The target was a DUF7079 domain-containing protein from Advenella, possibly just one domain of it: MAKNPVDFTDQKIKERLDIWTALSEIFVNVEQTQEEFDQHLDIIARNVAPMGYSLESLNNIIVNEIGPLFIKNFSILNPLPETDFWTREQVETIMKQFRAQRNTLDGRAQRLFMKDPLKNPTVSRRWKGLQERLTKLGVTQT

The starting design was a 93-residue minibinder: MTRRTYRFTQKLLKALEEGRSLDFARFRARRILNRIMRRSEARGGPTPAALQSIAALKPLAQAKTTEERIALARKFIAEYEASGGSSSDDDDD

Computed backbone of the complex, before any changes:
């Protein structure tokens, strides 16, 4: 049994790639008008809702899978490609590179490397708005 | 269109080929178009480079089907590449 909830086997990457790509949209570092913010979240919600994840599962994916890497898009030393959005191919490449980096770190270095994405106020606001929309589309907490 | 708009169009085409929704593509094209138009207004009017980008982005934003949008994206990419790449690109955005 894996003790690390982020097990990035090739099979796991294949299974998660669509939801990771959809959720990557909350990590774009661009200014948005209120209209753009609302339209963007509506589009993300319509894409995510039919994928079959609960809000609890989505929160776990954000916090433990995609967010610890993609939050670096807000860092001064941003390692991610500059973009208004990531393609599915880009998300796959980024997550494979993250796997390779994580596998070379010891446990203490790994903990310092991993950040809580929901401490970022932009990401937190987007996730809150997305949850509201997903709830209206019938996505349950559990 | 400008080099920056060309790179955006290439990335949008890739996203459409990956199955991204019609709503996503329209939103992205419209957002970039609006940004160019706002910058042009603040500058006192669009540059020739901005006009070229608007001419490509408007049809991309207005396309009603994914097939139409892919065809337009491929057309504009091919036209840019055949022209050898415009030298007027860097100030568009």
């Amino acid at each position: 049994m894996a003790k690390n909830p982020v097990d990035f086997t090739d099979q796991k990457i294949k299974e998660r790639l669509d939801i990771w790509t959809a959720l990557s949209e909350i990590f774009v570092n661009v200014e948005q008008t209120q209209e753009e913010f609302d339209q963007h979240l509506d589009i993300i919600a319509r894409n995510v809702a039919p994928m079959g994840y609960s809000l609890e599962s989505l929160n776990n994916i954000i916090v433990n899978e995609i967010g610890p890497l993609f939050i670096k898009n807000f860092s001064i030393l941003n390692p991610l490609p500059e973009t208004d959005f990531w393609t599915r191919e880009q998300v796959e490449t980024i997550m494979k590179q993250f796997r390779a980096q994580r596998n070379t770190l010891d446990g203490r270095a790994q903990r310092l490397f991993m950040k809580d994405p929901l401490k970022n106020p932009t990401v937190s606001r987007r996730w809150k708005g997305l949850q509201e929309r997903l709830t209206k589309l019938g996505v349950t907490q559990t | 269109m400008t080099r920056r708009t060309y790179r955006f169009t290439q990335k949008l085409l890739k996203a459409l080929e990956e199955g991204r929704s019609l709503d996503f593509a329209r939103f992205r094209a419209r957002r970039i178009l609006n940004r160019i138009m706002r910058r042009s207004e603040a500058r006192g009017g669009p540059t020739p480079a901005a006009l070229q980008s608007i001419a490509a982005l408007k049809p991309l934003a207005q396309a009603k089907t994914t097939e139409e949008r892919i065809a337009l994206a491929r057309k504009f990419i091919a036209e840019y590449e055949a022209s050898g790449g415009s030298s007027s690109d860097d100030d568009d955005d």

The site had two main parts. A target loop around Phe85, leading into Arg88 and Glu89, met the binder's first helix. A helical stretch of the target carrying Glu36, Gln39, His40, Ile43 and Arg46 met the second, with target Glu25 nearby.

All structures here were predicted, and every verdict on binding was computed from them rather than measured. Each candidate was made from the best design so far, called the template.

## Candidate 1: positions 14 and 18

With Lys14→Arg and Glu18→His, the design was predicted to come out behind the template. Lys14 had formed a salt bridge with target Glu89, while Glu18 hydrogen-bonded to the backbone of target Arg88 and Glu89. Both replacements only grazed Glu89, and binder Arg20 lost its links to target Glu25 and Trp86. Either edit could have been responsible.

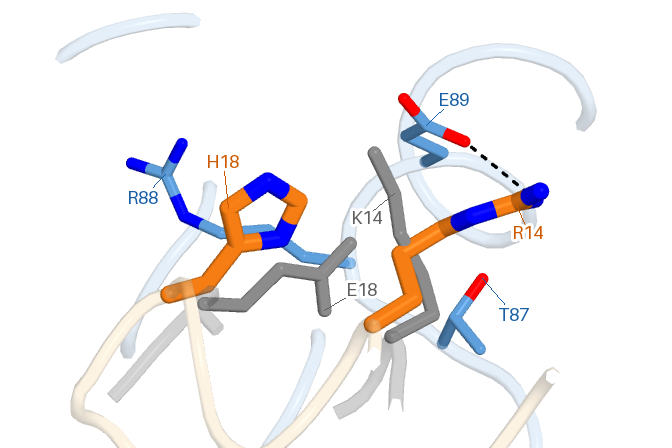
Lys14→Arg and Glu18→His, with old side chains in gray, new ones in orange, and target Thr87, Arg88 and Glu89 in blue. The close-ups each come from a single predicted structure, whose polar contacts are dashed; a bond that most other predictions lack is treated as absent in the text.

## Candidate 2: position 23

In silico, Asp23→Glu improved affinity, and this candidate became the template. Both acids, sitting on the second helix, rested against target Ile43 and paired with target Arg46. The partners were unchanged, so glutamate's extra methylene may simply have let the salt bridge form more comfortably.

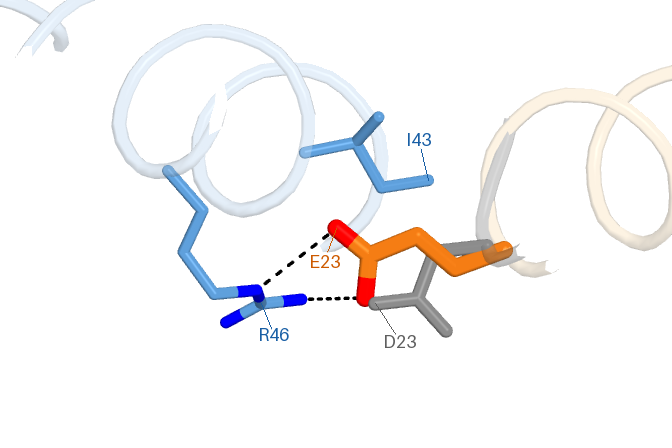
Asp23→Glu beside target Ile43 and Arg46.

## Candidate 3: position 23

With Glu23→Arg introduced, predicted affinity fell. Arginine still touched target Ile43, but it put a positive charge beside target Arg46, where the salt bridge had been. Trading attraction for repulsion was the likely cost.

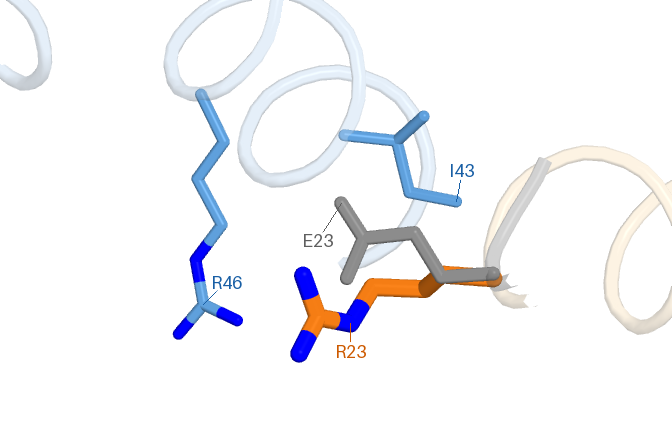
Glu23→Arg beside target Ile43 and Arg46.

## Candidate 4: position 27

Phe27→Tyr was predicted to finish level with the template and was not kept. On the second helix, Phe27 lay across target Glu36, Gln39, His40 and Ile43. Tyrosine preserved that packing and added hydrogen bonds to target Gln32 and the Glu36 backbone, which perhaps only repaid the cost of taking its hydroxyl out of water.

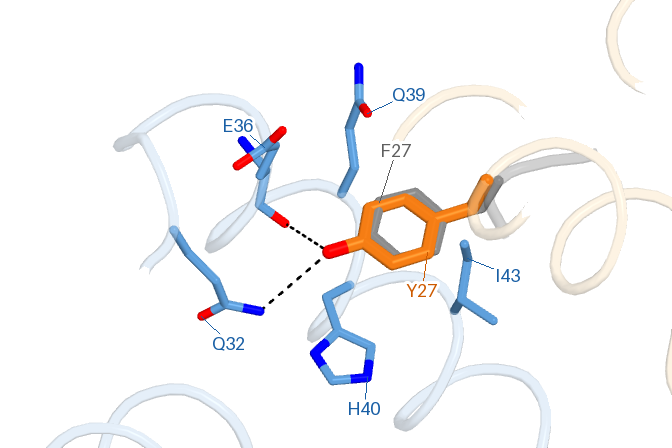
Phe27→Tyr among target Gln32, Glu36, Gln39, His40 and Ile43.

## Candidate 5: position 27

The computed affinity of the Phe27→Asn variant declined. Of the ring's packing partners, the small, polar asparagine retained only target Ile43, and binder Arg28 lost its hydrogen bond to the backbone of target Asp84. Together with the tyrosine result, this suggested that broad coverage mattered more here than polarity.

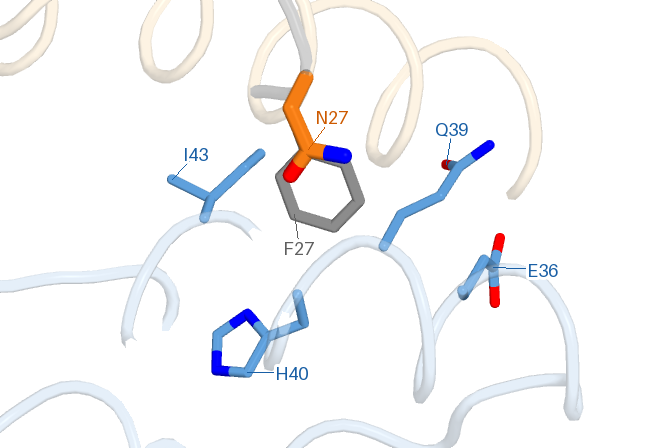
Phe27→Asn with target Glu36, Gln39, His40 and Ile43.

## Candidate 6: positions 8 and 11

With Phe8→Tyr and Lys11→Tyr in the first helix, predicted affinity fell sharply. Both original residues had leaned on target Phe85, and Lys11 also hydrogen-bonded to its backbone. The variant could not be placed reliably on the target, so there were no trustworthy new contacts to explain the loss.

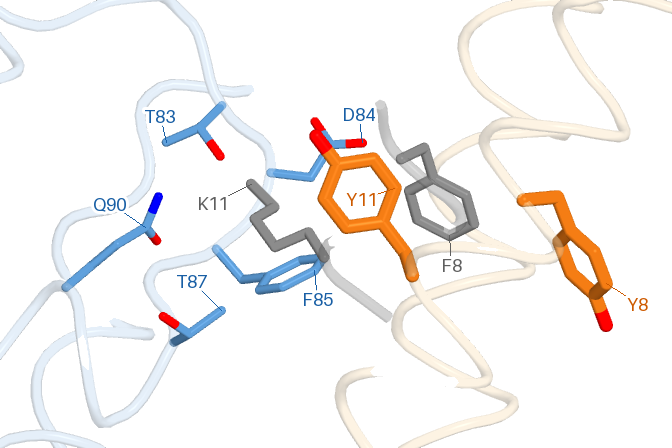
Phe8→Tyr and Lys11→Tyr with target Thr83, Asp84, Phe85, Thr87 and Gln90.

## Candidate 7: position 23

Glu23→Met was expected to land far behind the template. Methionine maintained contact with target Ile43 but could not pair with target Arg46, again pointing to the value of an acid. The contacts did not explain why a neutral residue fared even worse than arginine had.

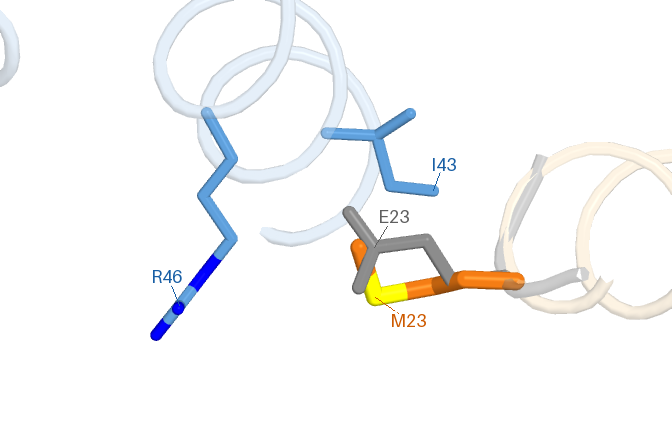
Glu23→Met next to target Ile43 and Arg46.

## Candidate 8: positions 27 and 35

In silico, Phe27→Tyr with Arg35→Lys was on par with the template, which stayed in place. Tyrosine again covered the same surface as phenylalanine and bonded to the backbone of target Glu36. Further along the second helix, Arg35 had only brushed target Asp84, so little seemed lost when lysine found no lasting partner.

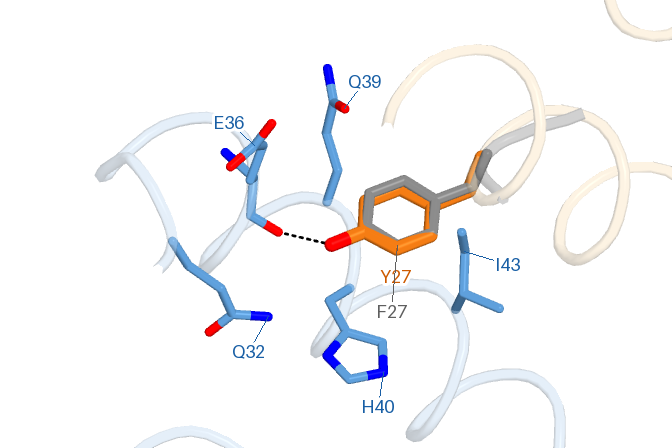
Phe27→Tyr against target Gln32, Glu36, Gln39, His40 and Ile43.

## Candidate 9: positions 18 and 23

With Glu18→Ser and Glu23→Asp, modelled affinity dropped steeply. The short serine lost glutamate's hydrogen bonds to the backbone of target Arg88 and Glu89, and binder Arg20 let go of target Trp86. Asp23 kept the bridge to target Arg46 but reversed an earlier gain, so both edits probably contributed.

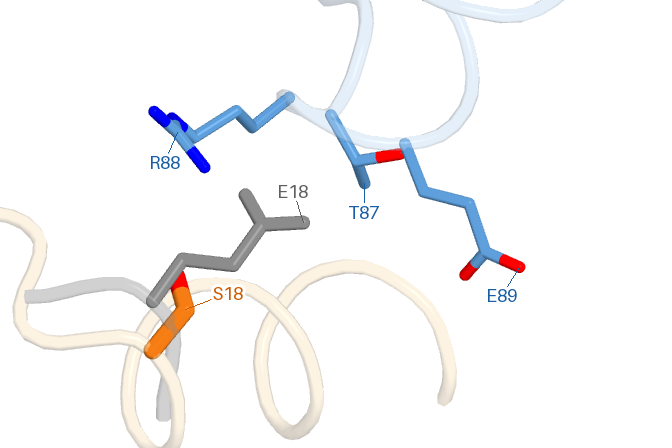
Glu18→Ser near target Thr87, Arg88 and Glu89.

## Candidate 10: positions 11 and 24

Lys11→Asn with Phe24→Trp was predicted to come out ahead, and both edits entered the template. Asparagine gave up lysine's contact with target Thr87, stayed against target Phe85 and its backbone, and added hydrogen bonds to target Thr83 and Gln90. Its amide, both donor and acceptor, seemed well suited to this polar patch.

On the second helix, tryptophan kept phenylalanine's contact with target Phe85, reached target Ile43 and hydrogen-bonded to target Glu25, a bond made possible by its ring NH. The gain could not be assigned to either edit alone.

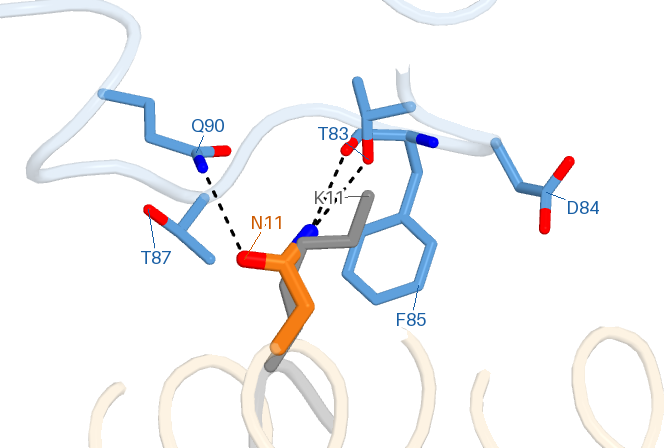
Lys11→Asn among target Thr83, Asp84, Phe85, Thr87 and Gln90.

## Candidate 11: position 12

The computed affinity of the Leu12→Glu variant declined greatly. Leu12, on the first helix, had hardly reached target Phe85, but glutamate brought a negative charge close to target Asp84. Binder Phe8 and Asn11 stopped packing against Phe85, although binder Trp24 gained contacts. Repulsion may have shifted the helix off the loop.

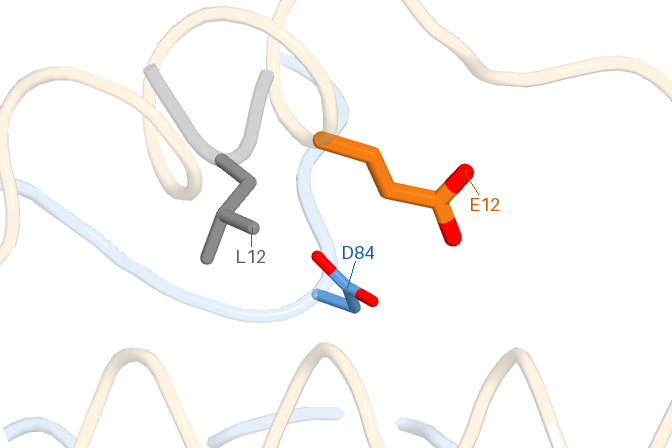
Leu12→Glu near target Asp84, with the old binder laid onto the new pose.

## Candidate 12: positions 9 and 32

With Thr9→Leu and Ile32→Lys, predicted affinity held steady, and neither was kept. Position 9 had no lasting target contact before or after. On the second helix, lysine turned isoleucine's glancing touch on target Asp84 into a salt bridge. Binder Phe8 and Leu12 also gained packing, while binder Arg31 lost contact with target Val30.

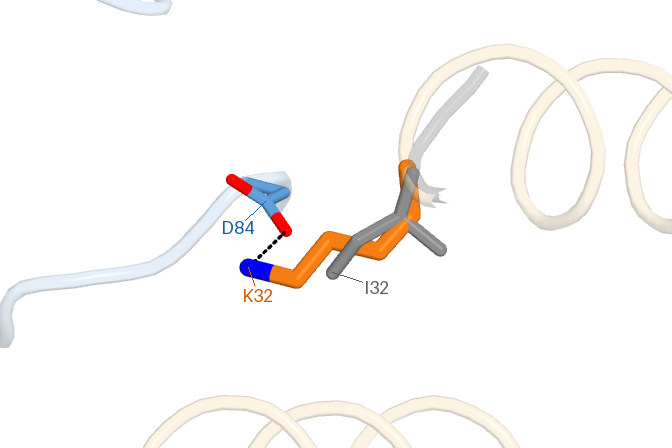
Ile32→Lys beside target Asp84.

## Candidate 13: position 32

Ile32→Arg was expected to tie with the template, which again stood. Arginine also bridged to target Asp84, and binder Arg31 picked up target Gln32. Neither positive residue had brought a clear benefit, perhaps because water competed well for this salt bridge.

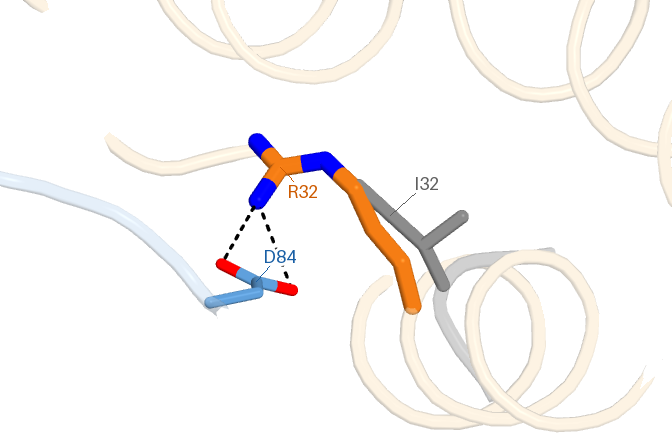
Ile32→Arg beside target Asp84.

## Candidate 14: positions 11 and 18

In silico, Asn11→Ala with Glu18→Leu had far lower affinity than the template. Alanine still touched target Phe85 but lost asparagine's hydrogen bonds, and leucine could not bond to the backbone of target Arg88 and Glu89. Binder Arg20 also lost target Glu25 and Trp86. Stripping this polar network probably caused the drop, though each edit's share was unclear.

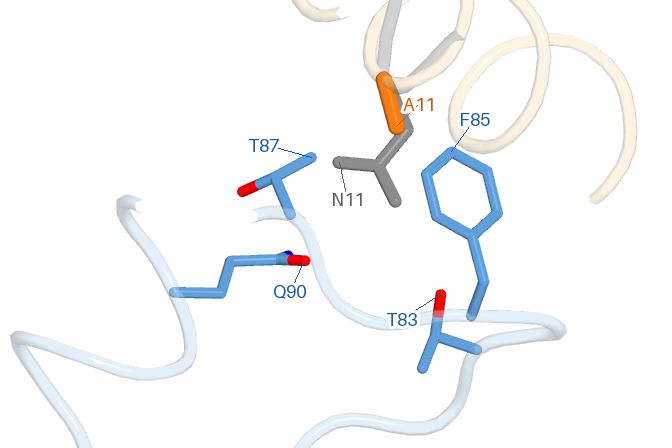
Asn11→Ala with target Thr83, Phe85, Thr87 and Gln90.

## Candidate 15: position 24

With Trp24→His introduced, modelled affinity fell. Histidine kept the hydrogen bond to target Glu25 and still met target Ile43 and Phe85, so the partners alone did not explain the result. Its smaller, more polar ring may have filled the space between those hydrophobic residues less well.

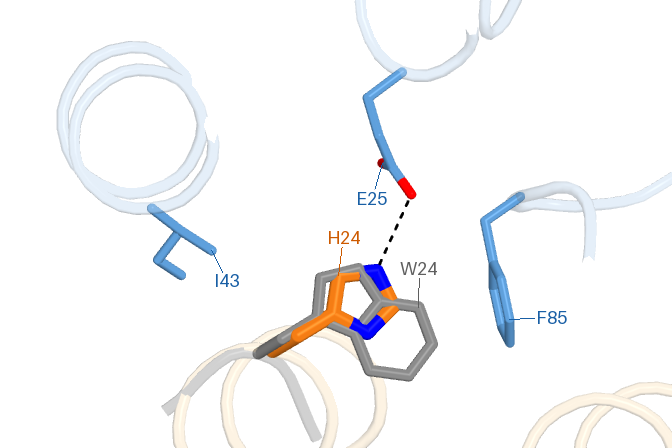
Trp24→His among target Glu25, Ile43 and Phe85.

## Candidate 16: positions 28 and 59

Arg28→Val with Pro59→Ala was predicted to beat the template, and both edits were carried forward. Arg28 had bridged to target Glu25 and hydrogen-bonded to target His40 and the Asp84 backbone. Valine kept only its packing against target Phe85. However, binder Arg31 left target Glu36 and took over the His40 and Asp84 bonds, while binder Asn34 bonded to Glu36.

The smaller side chain may have made room for this rearrangement. Position 59 had no lasting target contact in either form, but removing a proline could have steadied the third helix, so neither edit earned sole credit.

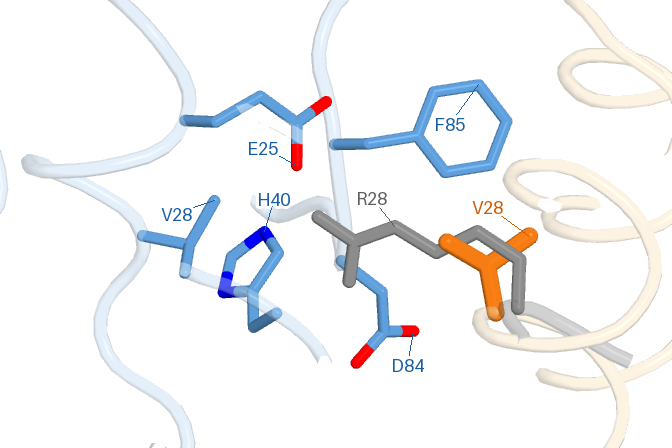
Binder Arg28→Val with the target's Glu25, Val28, His40, Asp84 and Phe85.

## Candidate 17: positions 20 and 27

Computed affinity declined sharply for Arg20→Leu with Phe27→Arg. From the loop between the helices, Arg20 had held target Glu25 and the Trp86 backbone, bonds a leucine side chain cannot make. The other edit removed the ring lying over target His40 and Ile43. Either loss was a plausible cause, but no dependable binding arrangement emerged.

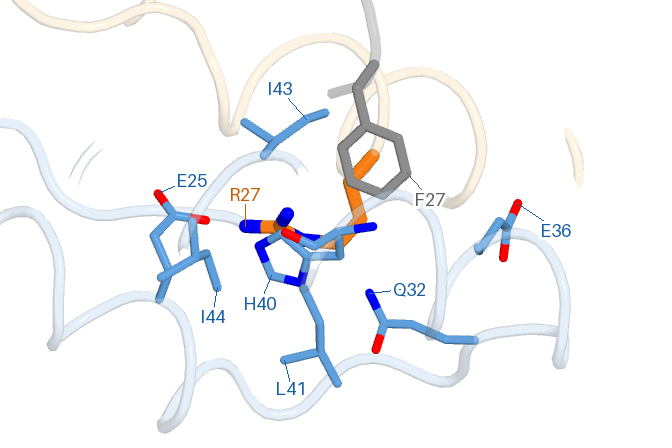
Phe27→Arg, laid onto the earlier design's pose, near target Glu36, His40 and Ile43.

## Candidate 18: positions 23 and 27

With Glu23→Phe and Phe27→Lys, predicted affinity plunged. The pair removed both the acid facing target Arg46 and the ring covering the neighbouring target surface. The modelled complex was too uncertain to interpret, though earlier single edits suggested that both features mattered.

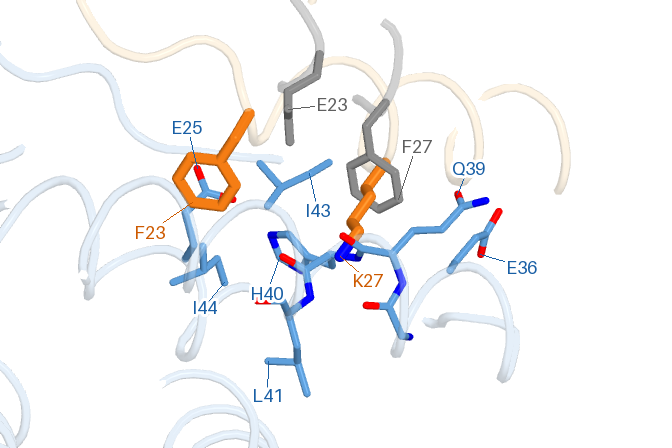
Glu23→Phe and Phe27→Lys, laid onto the earlier design's pose, near target Glu36, Gln39, His40 and Ile43.

## Candidate 19: positions 15 and 31

Ala15→Glu with Arg31→His was expected to trail the template by a wide margin. Ala15 had sat against target Phe85. Glutamate instead reached target Thr87 and the Arg88 backbone, apparently displacing binder Glu18 from both. Histidine touched target Gln32 and Glu36 but lost arginine's hold on target Val30, His40 and Asp84. A new bridge from binder Arg38 to target Glu36 evidently did not compensate.

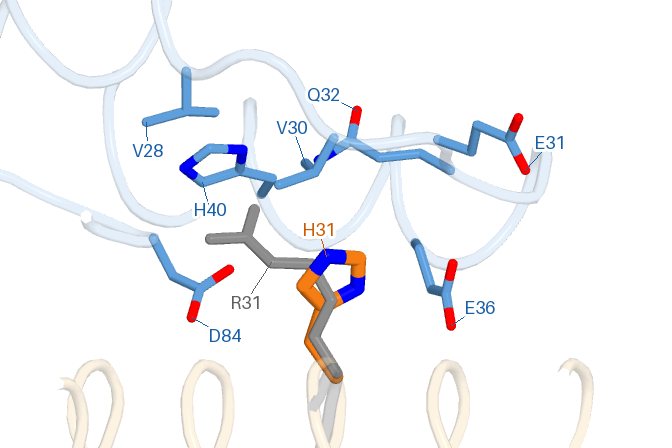
Binder Arg31→His among target Val30, Gln32, Glu36, His40 and Asp84.

## What this target wants

Candidate 16 was the best overall, with predicted binding far better than the start and a confidently modelled interface. It carried Lys11→Asn, Asp23→Glu, Phe24→Trp, Arg28→Val and Pro59→Ala.

Its sequence was: MTRRTYRFTQNLLKALEEGRSLEWARFVARRILNRIMRRSEARGGPTPAALQSIAALKALAQAKTTEERIALARKFIAEYEASGGSSSDDDDD

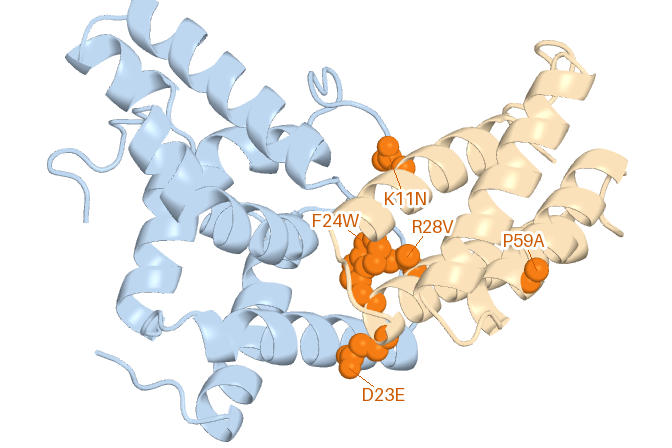
The final complex, with the target in pale blue, the binder in pale orange and side chains that differ from the start as orange spheres.

The predictions favored a binder that surrounded target Phe85 with nonpolar surface, here from Phe8, Ala15, Trp24 and Val28. Single edits gave the clearest preferences, all on the second helix: glutamate at 23 to meet target Arg46, tryptophan over histidine at 24, and phenylalanine or tyrosine at 27 to cover the target helix.

The favored design also had a polar network, with binder Asn11 bonding to target Thr83 and Gln90, Glu18 to the backbone of target Arg88 and Glu89, Arg20 to target Glu25 and Trp86, and Arg31 to target His40 and Asp84. Support for these residues, and for valine at 28, came only from paired edits and was less certain.

The predictions argued against putting an acid at binder position 12 near target Asp84, removing the acid at 23 or the ring at 27, and disturbing Glu18's backbone bonds. Extra polar contacts from positions 27 and 32 were tolerated but brought no clear predicted gain.